Biochemist: The target is the DNA-binding transcriptional regulator YhcF, a GntR-family protein from Eubacteriales, possibly shown here as a single domain.

Target sequence: MIKFNESTPIYMQMIQKIKADIVAGKLKGGEKMLSVREFSESFKVNPNTVQRVFQELEREGITYSQRGIGTFIVDSDELLNQLKNTQAQKYAKRFVDEMTELGMSKEEISKYLIKVLGE

Starting antibody Fv, heavy chain and light chain: VH: QVQLQQPGAELVKPGASVKLSCKASGYTFKSSSFNWVKQRPGQGLEWIGNIDTSEGDTHYNEKFKNKATLTVDTSSSTAYMQLSSLTSDDSAVYYCANETRNSIYWGQGTLVTVSA VL: DIVMTQAAPSVPVTPGESVSISCRSSKSLANKSGITFLYWFLQRPGQSPQLLIYRVSKRFSGVPDRFSGSGSGTAFTLRISRVEAEDVGVYYCLQIHGDEDTFGAGTKLELK

Predicted starting complex, target first:
């Protein structure tokens, strides 16, 4: 069960969850997505929202649809690496931004990162 | 591994209708579509249309949408094509083909002969 | 409608030679995800068609590795290295990218 926050549109949160599942290996390349109906029932989300999710995933090249067969995760190491790198850059920027707001220098931020990696 | 059974031949009169069957075995019926293809003697392949096995959605070649009607019976794993208002131009071999993500398997075809 | 053109209606060949069969589409077959639904089939004399290549270059199970597919956009090629007598027949390309599927007219591979 996915819990949705109110500050971000539901369809965007679903897209981010699917991308995270692909990066984590919970959804594999070539794997068939649930149908719009199955997805809507399982996650208790309006079918129109699910259709929007599938449209955006396909627009981004993350999935493809084969008429009458279903929607599938693109099986590409390049895609997987791109998703991982994009998410890693996002986390790294957030980390740096939040540490900077604490007043830390670049040297101090690096020091904390090294300390955490040594744990 | 997938096998598609089609009747070998059908003899029909002009103006009549015929319903062709295509029974699938050795395969999970879900997440596939049945395609129908016409081939006149000595000629090429012509796509008629398809029907998916999940929701029964159909797509037709515009040329055939007033000629062919596609249905599927999931309980018997059988696809059907009805050809209406038959003329001599409809005499051909009609193939069914089952399409999945990574495969297309063909039946042996039904020879339809339209003769007075 | 997407028109599929196989310019050569027949290609004579001697066993052991390599041959290429061309197929062109009237519109690009690339979808938004970079997947191209372009297929190759062989119909041997007196038989139903059989799948050789799916999605441009993927060899179907049981198809010998002397068959290979390539191409992108609007231009596609089936290559048969070291042709054998059993390879005789008519080769068709098919697109399922558009709203309607369309076959090429076929290219007949004949022994000299």
């Amino acid at each position: 069960m996915i819990k949705f926050n109110e500050s971000t549109p539901i369809y965007m949160q679903m897209i981010q969850k699917i991308k995270a599942d692909i990066v984590a290996g919970k959804l594999k390349g070539g794997e068939k997505m649930l149908s719009v109906r199955e997805f809507s029932e399982s996650f208790k989300v309006n079918p129109n929202t699910v259709q929007r999710v599938f449209q955006e995933l396909e627009r981004e090249g993350i999935t493809y649809s084969q008429r009458g067969i279903g929607t599938f995760i693109v099986d590409s190491d390049e895609l997987l690496n791109q998703l991982k790198n994009t998410q890693a850059q996002k986390y790294a920027k957030r980390f740096v931004d939040e540490m900077t707001e604490l007043g830390m220098s670049k040297e101090e931020i690096s020091k904390y990162l090294i300390k955490v990696l040594g744990e | 591994q997938v096998q598609l059974q089609q009747p070998g031949a059908e003899l029909v009169k002009p103006g009549a209708s015929v319903k062709l069957s295509c029974k699938a075995s050795g395969y999970t019926f879900k997440s596939s579509s049945f395609n129908w293809v016409k081939q006149r003697p000595g000629q090429g392949l012509e796509w008629i249309g398809n029907i998916d096995t999940s929701e029964g959605d159909t797509h037709y070649n515009e040329k055939f949408k007033n000629k062919a009607t596609l249905t599927v019976d999931t309980s018997s794993s059988t696809a059907y094509m009805q050809l209406s208002s038959l003329t001599s131009d409809d005499s051909a071999v009609y193939y069914c083909a089952n399409e999945t993500r990574n495969s297309i398997y063909w039946g042996q075809g039904t020879l339809v002969t339209v003769s007075a | 409608d997407i028109v599929m053109t196989q310019a050569a209606p027949s290609v004579p060949v001697t066993p052991g030679e390599s041959v290429s069969i061309s197929c062109r589409s009237s519109k690009s077959l690339a979808n938004k995800s970079g997947i191209t639904f372009l297929y190759w089939f062989l119909q041997r004399p007196g038989q139903s068609p059989q799948l050789l290549i799916y999605r441009v270059s993927k060899r179907f199970s049981g198809v010998p590795d002397r068959f290979s597919g390539s191409g992108s956009g609007t231009a596609f090629t089936l290559r048969i290295s070291r042709v054998e007598a059993e390879d005789v027949g008519v080769y068709y390309c098919l697109q399922i990218h558009g709203d309607e599927d369309t076959f090429g007219a076929g290219t007949k591979l004949e022994l000299k």

Everything we discuss, structures and changes in binding alike, is computed, and none of it has been measured. Residues are numbered sequentially along each chain. The first edit is E99L in the heavy-chain CDR-H3 loop, which swaps an acidic side chain for a greasy one of middling size. How does it fare against the starting design?

Structural biologist: Predicted affinity is much lower, so the starting design remains the current lead. There, heavy-chain Glu99 hydrogen-bonds to the target's Gln66 and rests against the target's Ile69. The model finds no reliable placement for Leu99, so there are no new contacts to read. A likely reason for the loss is that leucine's side chain cannot hydrogen-bond, which leaves polar Gln66 without its partner.

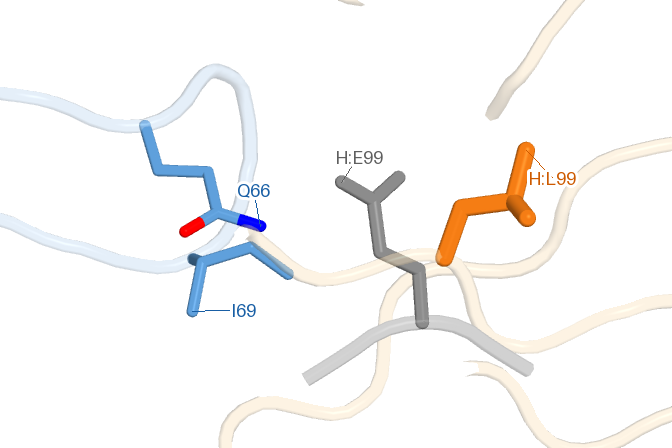
Close-up of heavy-chain E99L laid onto the earlier design's pose, with the old side chain in gray, the new one in orange and the target's Gln66 and Ile69 in blue. These views use one predicted model apiece and draw its polar contacts as dashes; a bond that most other predictions lack is treated as absent in the text.

Biochemist: The next design makes two edits to the starting design: heavy-chain D52K, in CDR-H2, and heavy-chain E99L again. What happens when they are combined?

Structural biologist: A large predicted loss, and neither edit is kept. In the current lead, heavy-chain Asp52 sits against the target's Gly68, while Glu99 makes the Gln66 and Ile69 contacts already described. Neither new side chain is placed with confidence. Since E99L alone is also predicted to be much weaker, it probably accounts for at least part of this result. What D52K does by itself stays unknown.

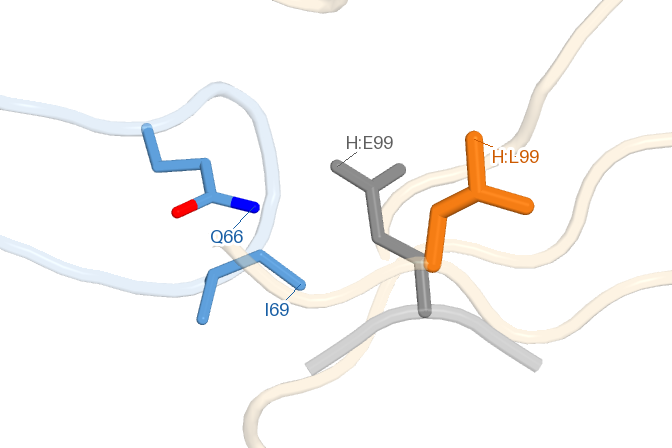
Close-up of heavy-chain E99L from the double edit, laid onto the earlier design's pose, with the target's Gln66 and Ile69.

Biochemist: Now the light chain. S33E, in CDR-L1, replaces a small polar residue with a longer, negatively charged one. Where does that leave binding?

Structural biologist: Predicted affinity decreases sharply, and the starting design stays in the lead. Light-chain Ser33 uses its side chain to hydrogen-bond to the backbone of the target's Glu58 and Thr63, and it also touches the target's Tyr64. Glu33 has no dependable modelled position. One plausible reason is that a bulkier, negative side chain is poorly suited to a spot beside the target's own acidic Glu58.

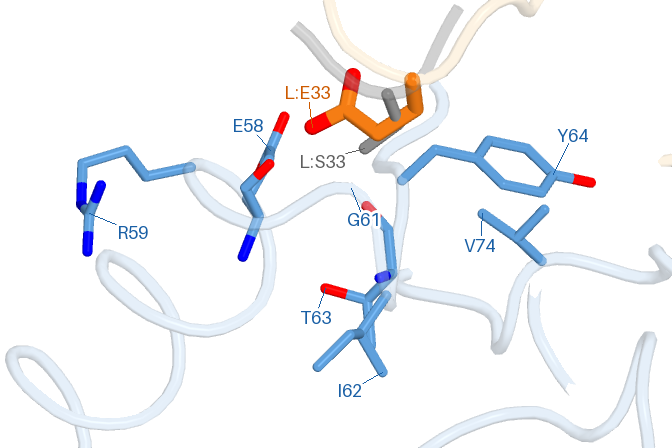
Close-up of light-chain S33E near the target's Glu58, Arg59, Gly61, Ile62, Thr63, Tyr64 and Val74.

Biochemist: Another pair, one edit on each chain: heavy-chain S31D in CDR-H1 and light-chain H97N in CDR-L3. How does this design compare?

Structural biologist: Predicted affinity is higher, so this design becomes the current lead and both edits are carried forward. Heavy-chain Ser31 hydrogen-bonds to the target's Lys32 and lies against it. Asp31 keeps that packing and forms a salt bridge with the lysine, a sensible match of opposite charges. On the light chain, His97 only grazes the target's Arg67, and Asn97 makes no lasting contact. The neighboring light-chain Ile96 also loses its backbone hydrogen bond to Arg67. The salt bridge may help, but the edits arrived together, so the gain can't be assigned to either one.

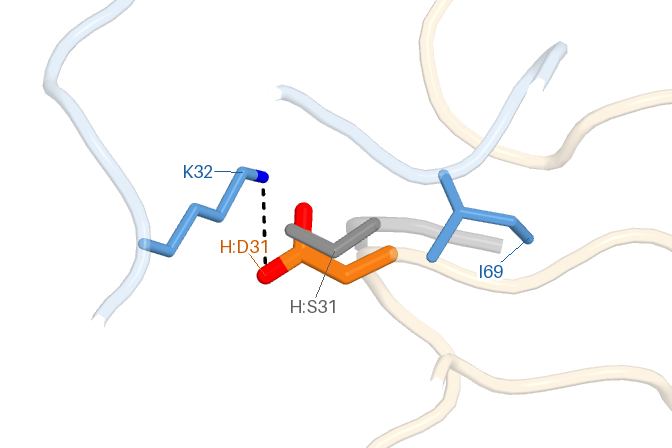
Close-up of heavy-chain S31D with the target's Lys32 and Ile69.

Biochemist: On that new lead, light-chain K32P in CDR-L1 trades a flexible, positively charged residue for a rigid, uncharged one. What is its effect?

Structural biologist: Predicted affinity is essentially unchanged, and the edit isn't adopted. Light-chain Lys32 has only a marginal contact with the target's Glu58, whereas Pro32 settles against the target's Arg59. Around it, light-chain Ser33 loses its hydrogen bond to the Thr63 backbone and its packing on Tyr64, while light-chain Asp99 gains a backbone hydrogen bond to Arg67. These gains and losses may roughly cancel.

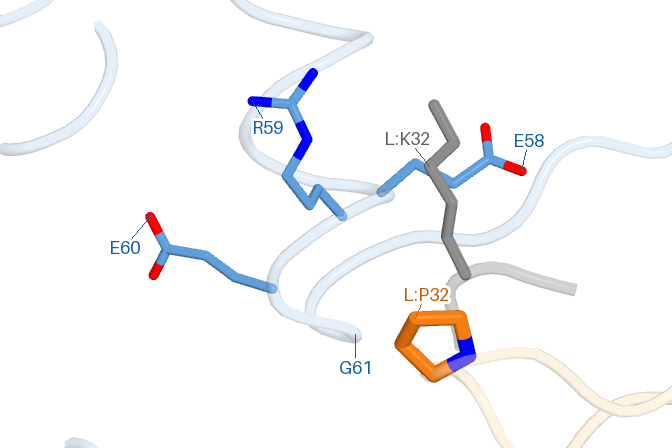
Close-up of light-chain K32P, with the old binder laid onto the new pose, and the target's Glu58, Arg59, Glu60 and Gly61.

Biochemist: Back to heavy-chain position 31. D31G removes the side chain altogether. What does the prediction say?

Structural biologist: No real change in predicted affinity, and the current lead keeps Asp31. The salt bridge to the target's Lys32 disappears, and Gly31 makes only slight contact with Lys32 and Ile69. So the salt bridge, reasonable as it looks, doesn't appear to be worth much here. That also leaves the source of the earlier gain from S31D plus H97N unsettled.

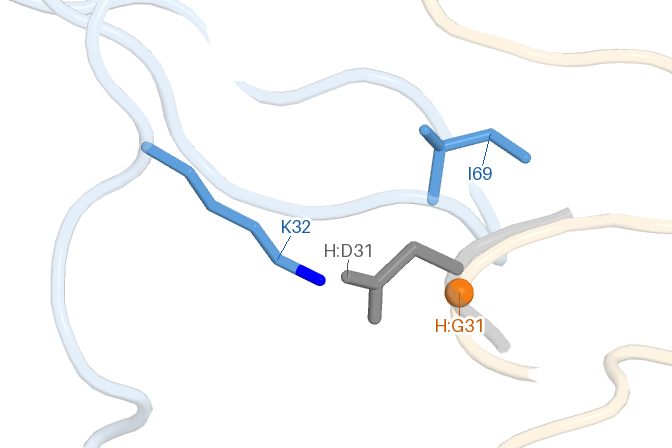
Close-up of heavy-chain D31G with the target's Lys32 and Ile69.

Biochemist: Light-chain D101K, in CDR-L3, reverses a charge. Does binding respond?

Structural biologist: Hardly: predicted affinity stays about level, and Asp101 is retained. That is surprising, because light-chain Asp101 forms a salt bridge with the target's Arg67, and Lys101, which shares arginine's positive charge, merely brushes it. Elsewhere, light-chain Tyr39 picks up a hydrogen bond to the target's Gln66, which might offset the loss.

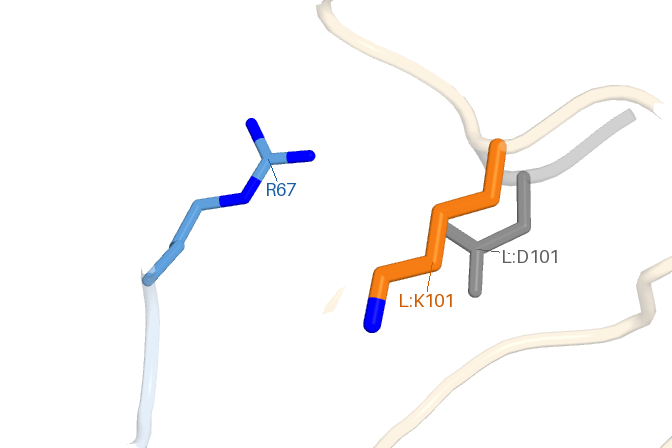
Close-up of light-chain D101K with the target's Arg67.

Biochemist: And light-chain R55M, in CDR-L2, where a charged side chain gives way to an uncharged, fairly hydrophobic one?

Structural biologist: This one is also predicted to be neutral, so Arg55 stays in the current lead. Arg55 hydrogen-bonds to the target's Tyr64, and Met55 packs against that same tyrosine instead. Tyrosine has both a polar hydroxyl and an aromatic ring, so it can plausibly accommodate either kind of partner.

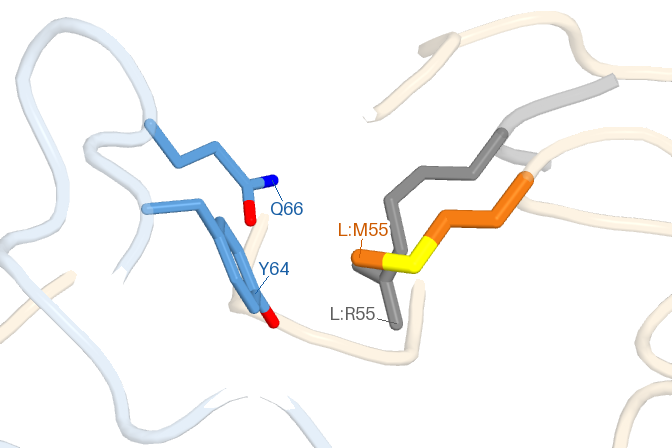
Close-up of light-chain R55M with the target's Tyr64 and Gln66.

Biochemist: Returning to CDR-H3, heavy-chain R101H puts a shorter, aromatic side chain in place of a long, charged one. What is the outcome?

Structural biologist: A predicted gain, and His101 joins the current lead. Heavy-chain Arg101 hydrogen-bonds to Tyr64 and to the backbone of Gly30 on the target, and it packs on Gly30 and Phe72. His101 gives up the Gly30 hydrogen bond but keeps the one to Tyr64, along with the packing on Gly30 and Phe72, and it adds packing on Tyr64. A flat aromatic ring that can still hydrogen-bond probably suits this aromatic patch.

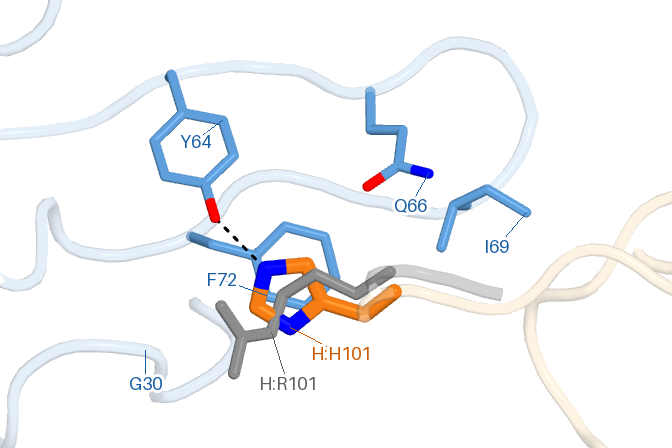
Close-up of heavy-chain R101H with the target's Gly30, Tyr64, Gln66, Ile69 and Phe72.

Biochemist: The same position again: heavy-chain H101L, nonpolar and not aromatic. How does it compare with histidine?

Structural biologist: Predicted affinity falls steeply, and His101 stays. Leu101 still packs on the target's Tyr64 and Phe72, but the hydrogen bond to Tyr64 and the contact with Gly30 are gone. Light-chain Asp99 gains a backbone hydrogen bond to Arg67, which evidently doesn't compensate. The likely lesson is that greasy contact alone is not enough here and that a polar group matters.

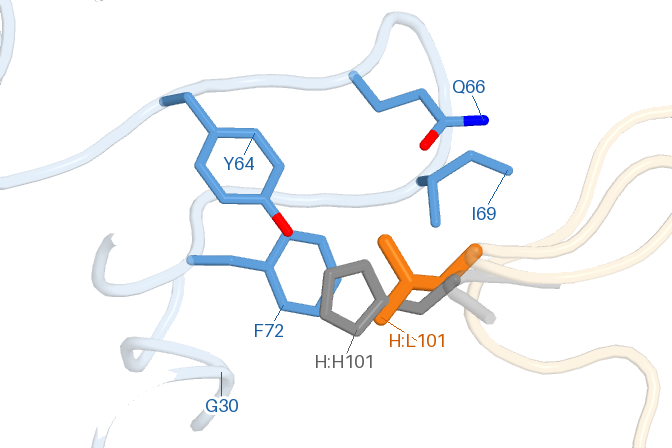
Close-up of heavy-chain H101L with the target's Gly30, Tyr64, Gln66, Ile69 and Phe72.

Biochemist: Next come two heavy-chain edits together, D31Y in CDR-H1 and H101F in CDR-H3. What do two aromatic residues do?

Structural biologist: The pair brings a large predicted loss, and the current lead stands. It has Asp31 bridged to the target's Lys32 and His101 bonded to Tyr64, but neither Tyr31 nor Phe101 is confidently placed. Phenylalanine keeps an aromatic ring but cannot make histidine's side-chain hydrogen bond, which may contribute. The two edits aren't separated, so D31Y could be responsible as well.

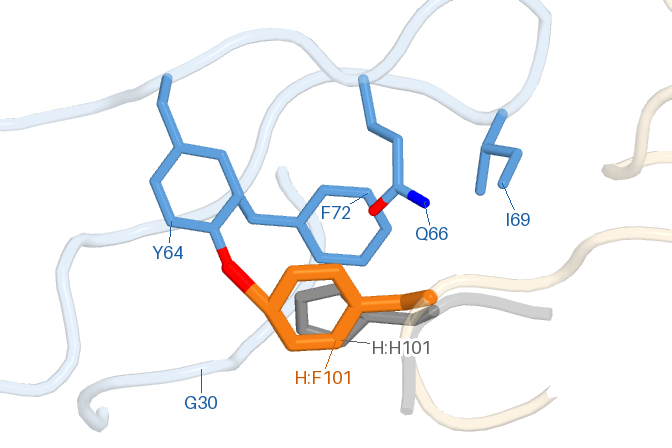
Close-up of heavy-chain H101F with the target's Gly30, Tyr64, Gln66, Ile69 and Phe72.

Biochemist: Heavy-chain S32T, in CDR-H1, adds one methyl group and keeps the hydroxyl. Is that felt?

Structural biologist: Not noticeably: predicted affinity holds steady, and Ser32 is kept. Both Ser32 and Thr32 make only light contact with the target's Gly68 and Ile69. Heavy-chain Asp31 loses its packing on Lys32, with no clear cost. A small change at the edge of the interface would be expected to matter little.

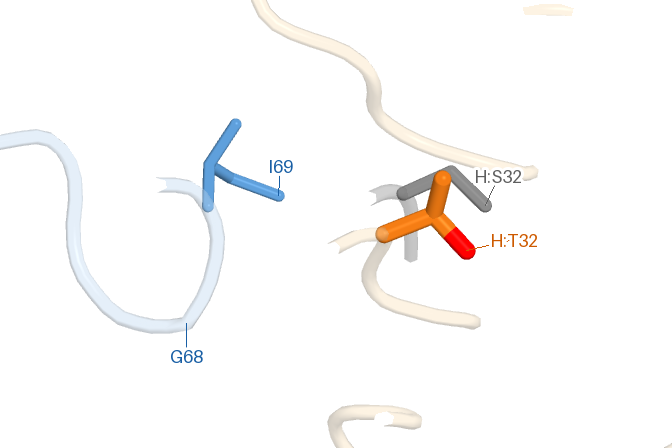
Close-up of heavy-chain S32T with the target's Gly68 and Ile69.

Biochemist: In the light-chain CDR-L3, G98S adds a small polar side chain. What follows?

Structural biologist: Predicted affinity increases, and Ser98 enters the current lead. Light-chain Gly98 makes a backbone hydrogen bond to the target's Arg67. Ser98 scarcely meets that arginine, but its neighbor, light-chain Asn97, now supplies a backbone hydrogen bond to it. One such bond replaces another, so the contacts don't explain the gain.

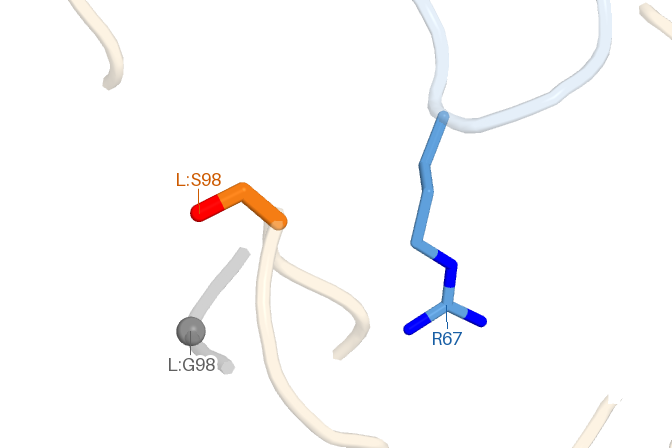
Close-up of light-chain G98S, with the old binder laid onto the new pose, and the target's Arg67.

Biochemist: With Ser98 in place, heavy-chain S32T is tried once more. Does the new background alter its effect?

Structural biologist: No, predicted affinity is again about the same, and Ser32 remains. The light touch on the target's Gly68 and Ile69 is unchanged. Light-chain Arg55 loses its packing on Tyr64, again without a visible penalty.

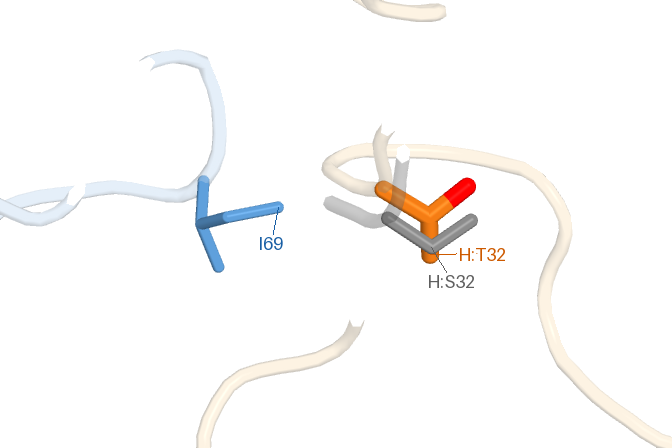
Close-up of heavy-chain S32T in the later design, with the target's Ile69.

Biochemist: Which design is best overall, and what does it carry?

Structural biologist: The best is the one with heavy-chain S31D and R101H and light-chain H97N and G98S. Its predicted affinity is much higher than the starting design's, though its modelled interface is only moderately confident.

Best design, heavy chain and light chain: VH: QVQLQQPGAELVKPGASVKLSCKASGYTFKDSSFNWVKQRPGQGLEWIGNIDTSEGDTHYNEKFKNKATLTVDTSSSTAYMQLSSLTSDDSAVYYCANETHNSIYWGQGTLVTVSA VL: DIVMTQAAPSVPVTPGESVSISCRSSKSLANKSGITFLYWFLQRPGQSPQLLIYRVSKRFSGVPDRFSGSGSGTAFTLRISRVEAEDVGVYYCLQINSDEDTFGAGTKLELK

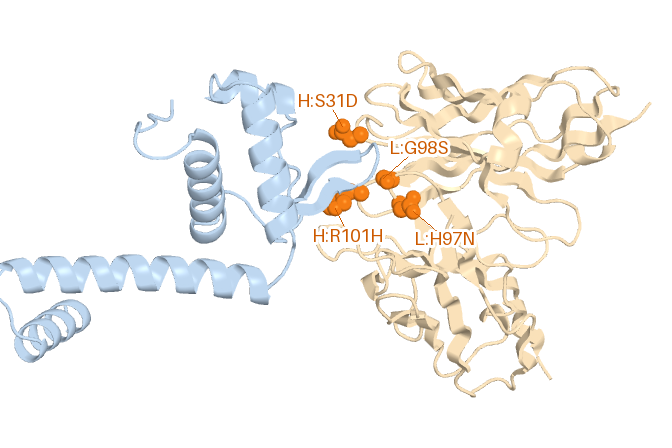
The whole final complex, with the target in pale blue, the binder in pale orange and the side chains that differ from the start as orange spheres.

Biochemist: So what does this target want from a binder?

Structural biologist: The predictions favor polar side chains that can also pack, gathered around the target's Tyr64 and Gln66. Heavy-chain position 99 wants a hydrogen-bonding residue such as glutamate for Gln66, and leucine should be avoided. Heavy-chain position 101 wants a side chain that both hydrogen-bonds to Tyr64 and packs on Phe72. Histidine is predicted to beat arginine, leucine does badly, and phenylalanine is doubtful, having been tried only alongside D31Y. Light-chain position 33 favors small, polar serine over glutamate.

Other positions are more forgiving. An acid at heavy-chain position 31 suits Lys32, yet glycine does about as well. Light-chain positions 32, 55 and 101 and heavy-chain position 32 each accept the one replacement tried, even where a salt bridge or hydrogen bond is lost. Serine at light-chain position 98 is favored for reasons the contacts don't reveal.

Some contacts remain untested: light-chain Ile35 and Phe37 pack on Tyr64, and the backbone of heavy-chain Thr100 hydrogen-bonds to Gln66. Keeping them is a cautious choice, not a demonstrated need.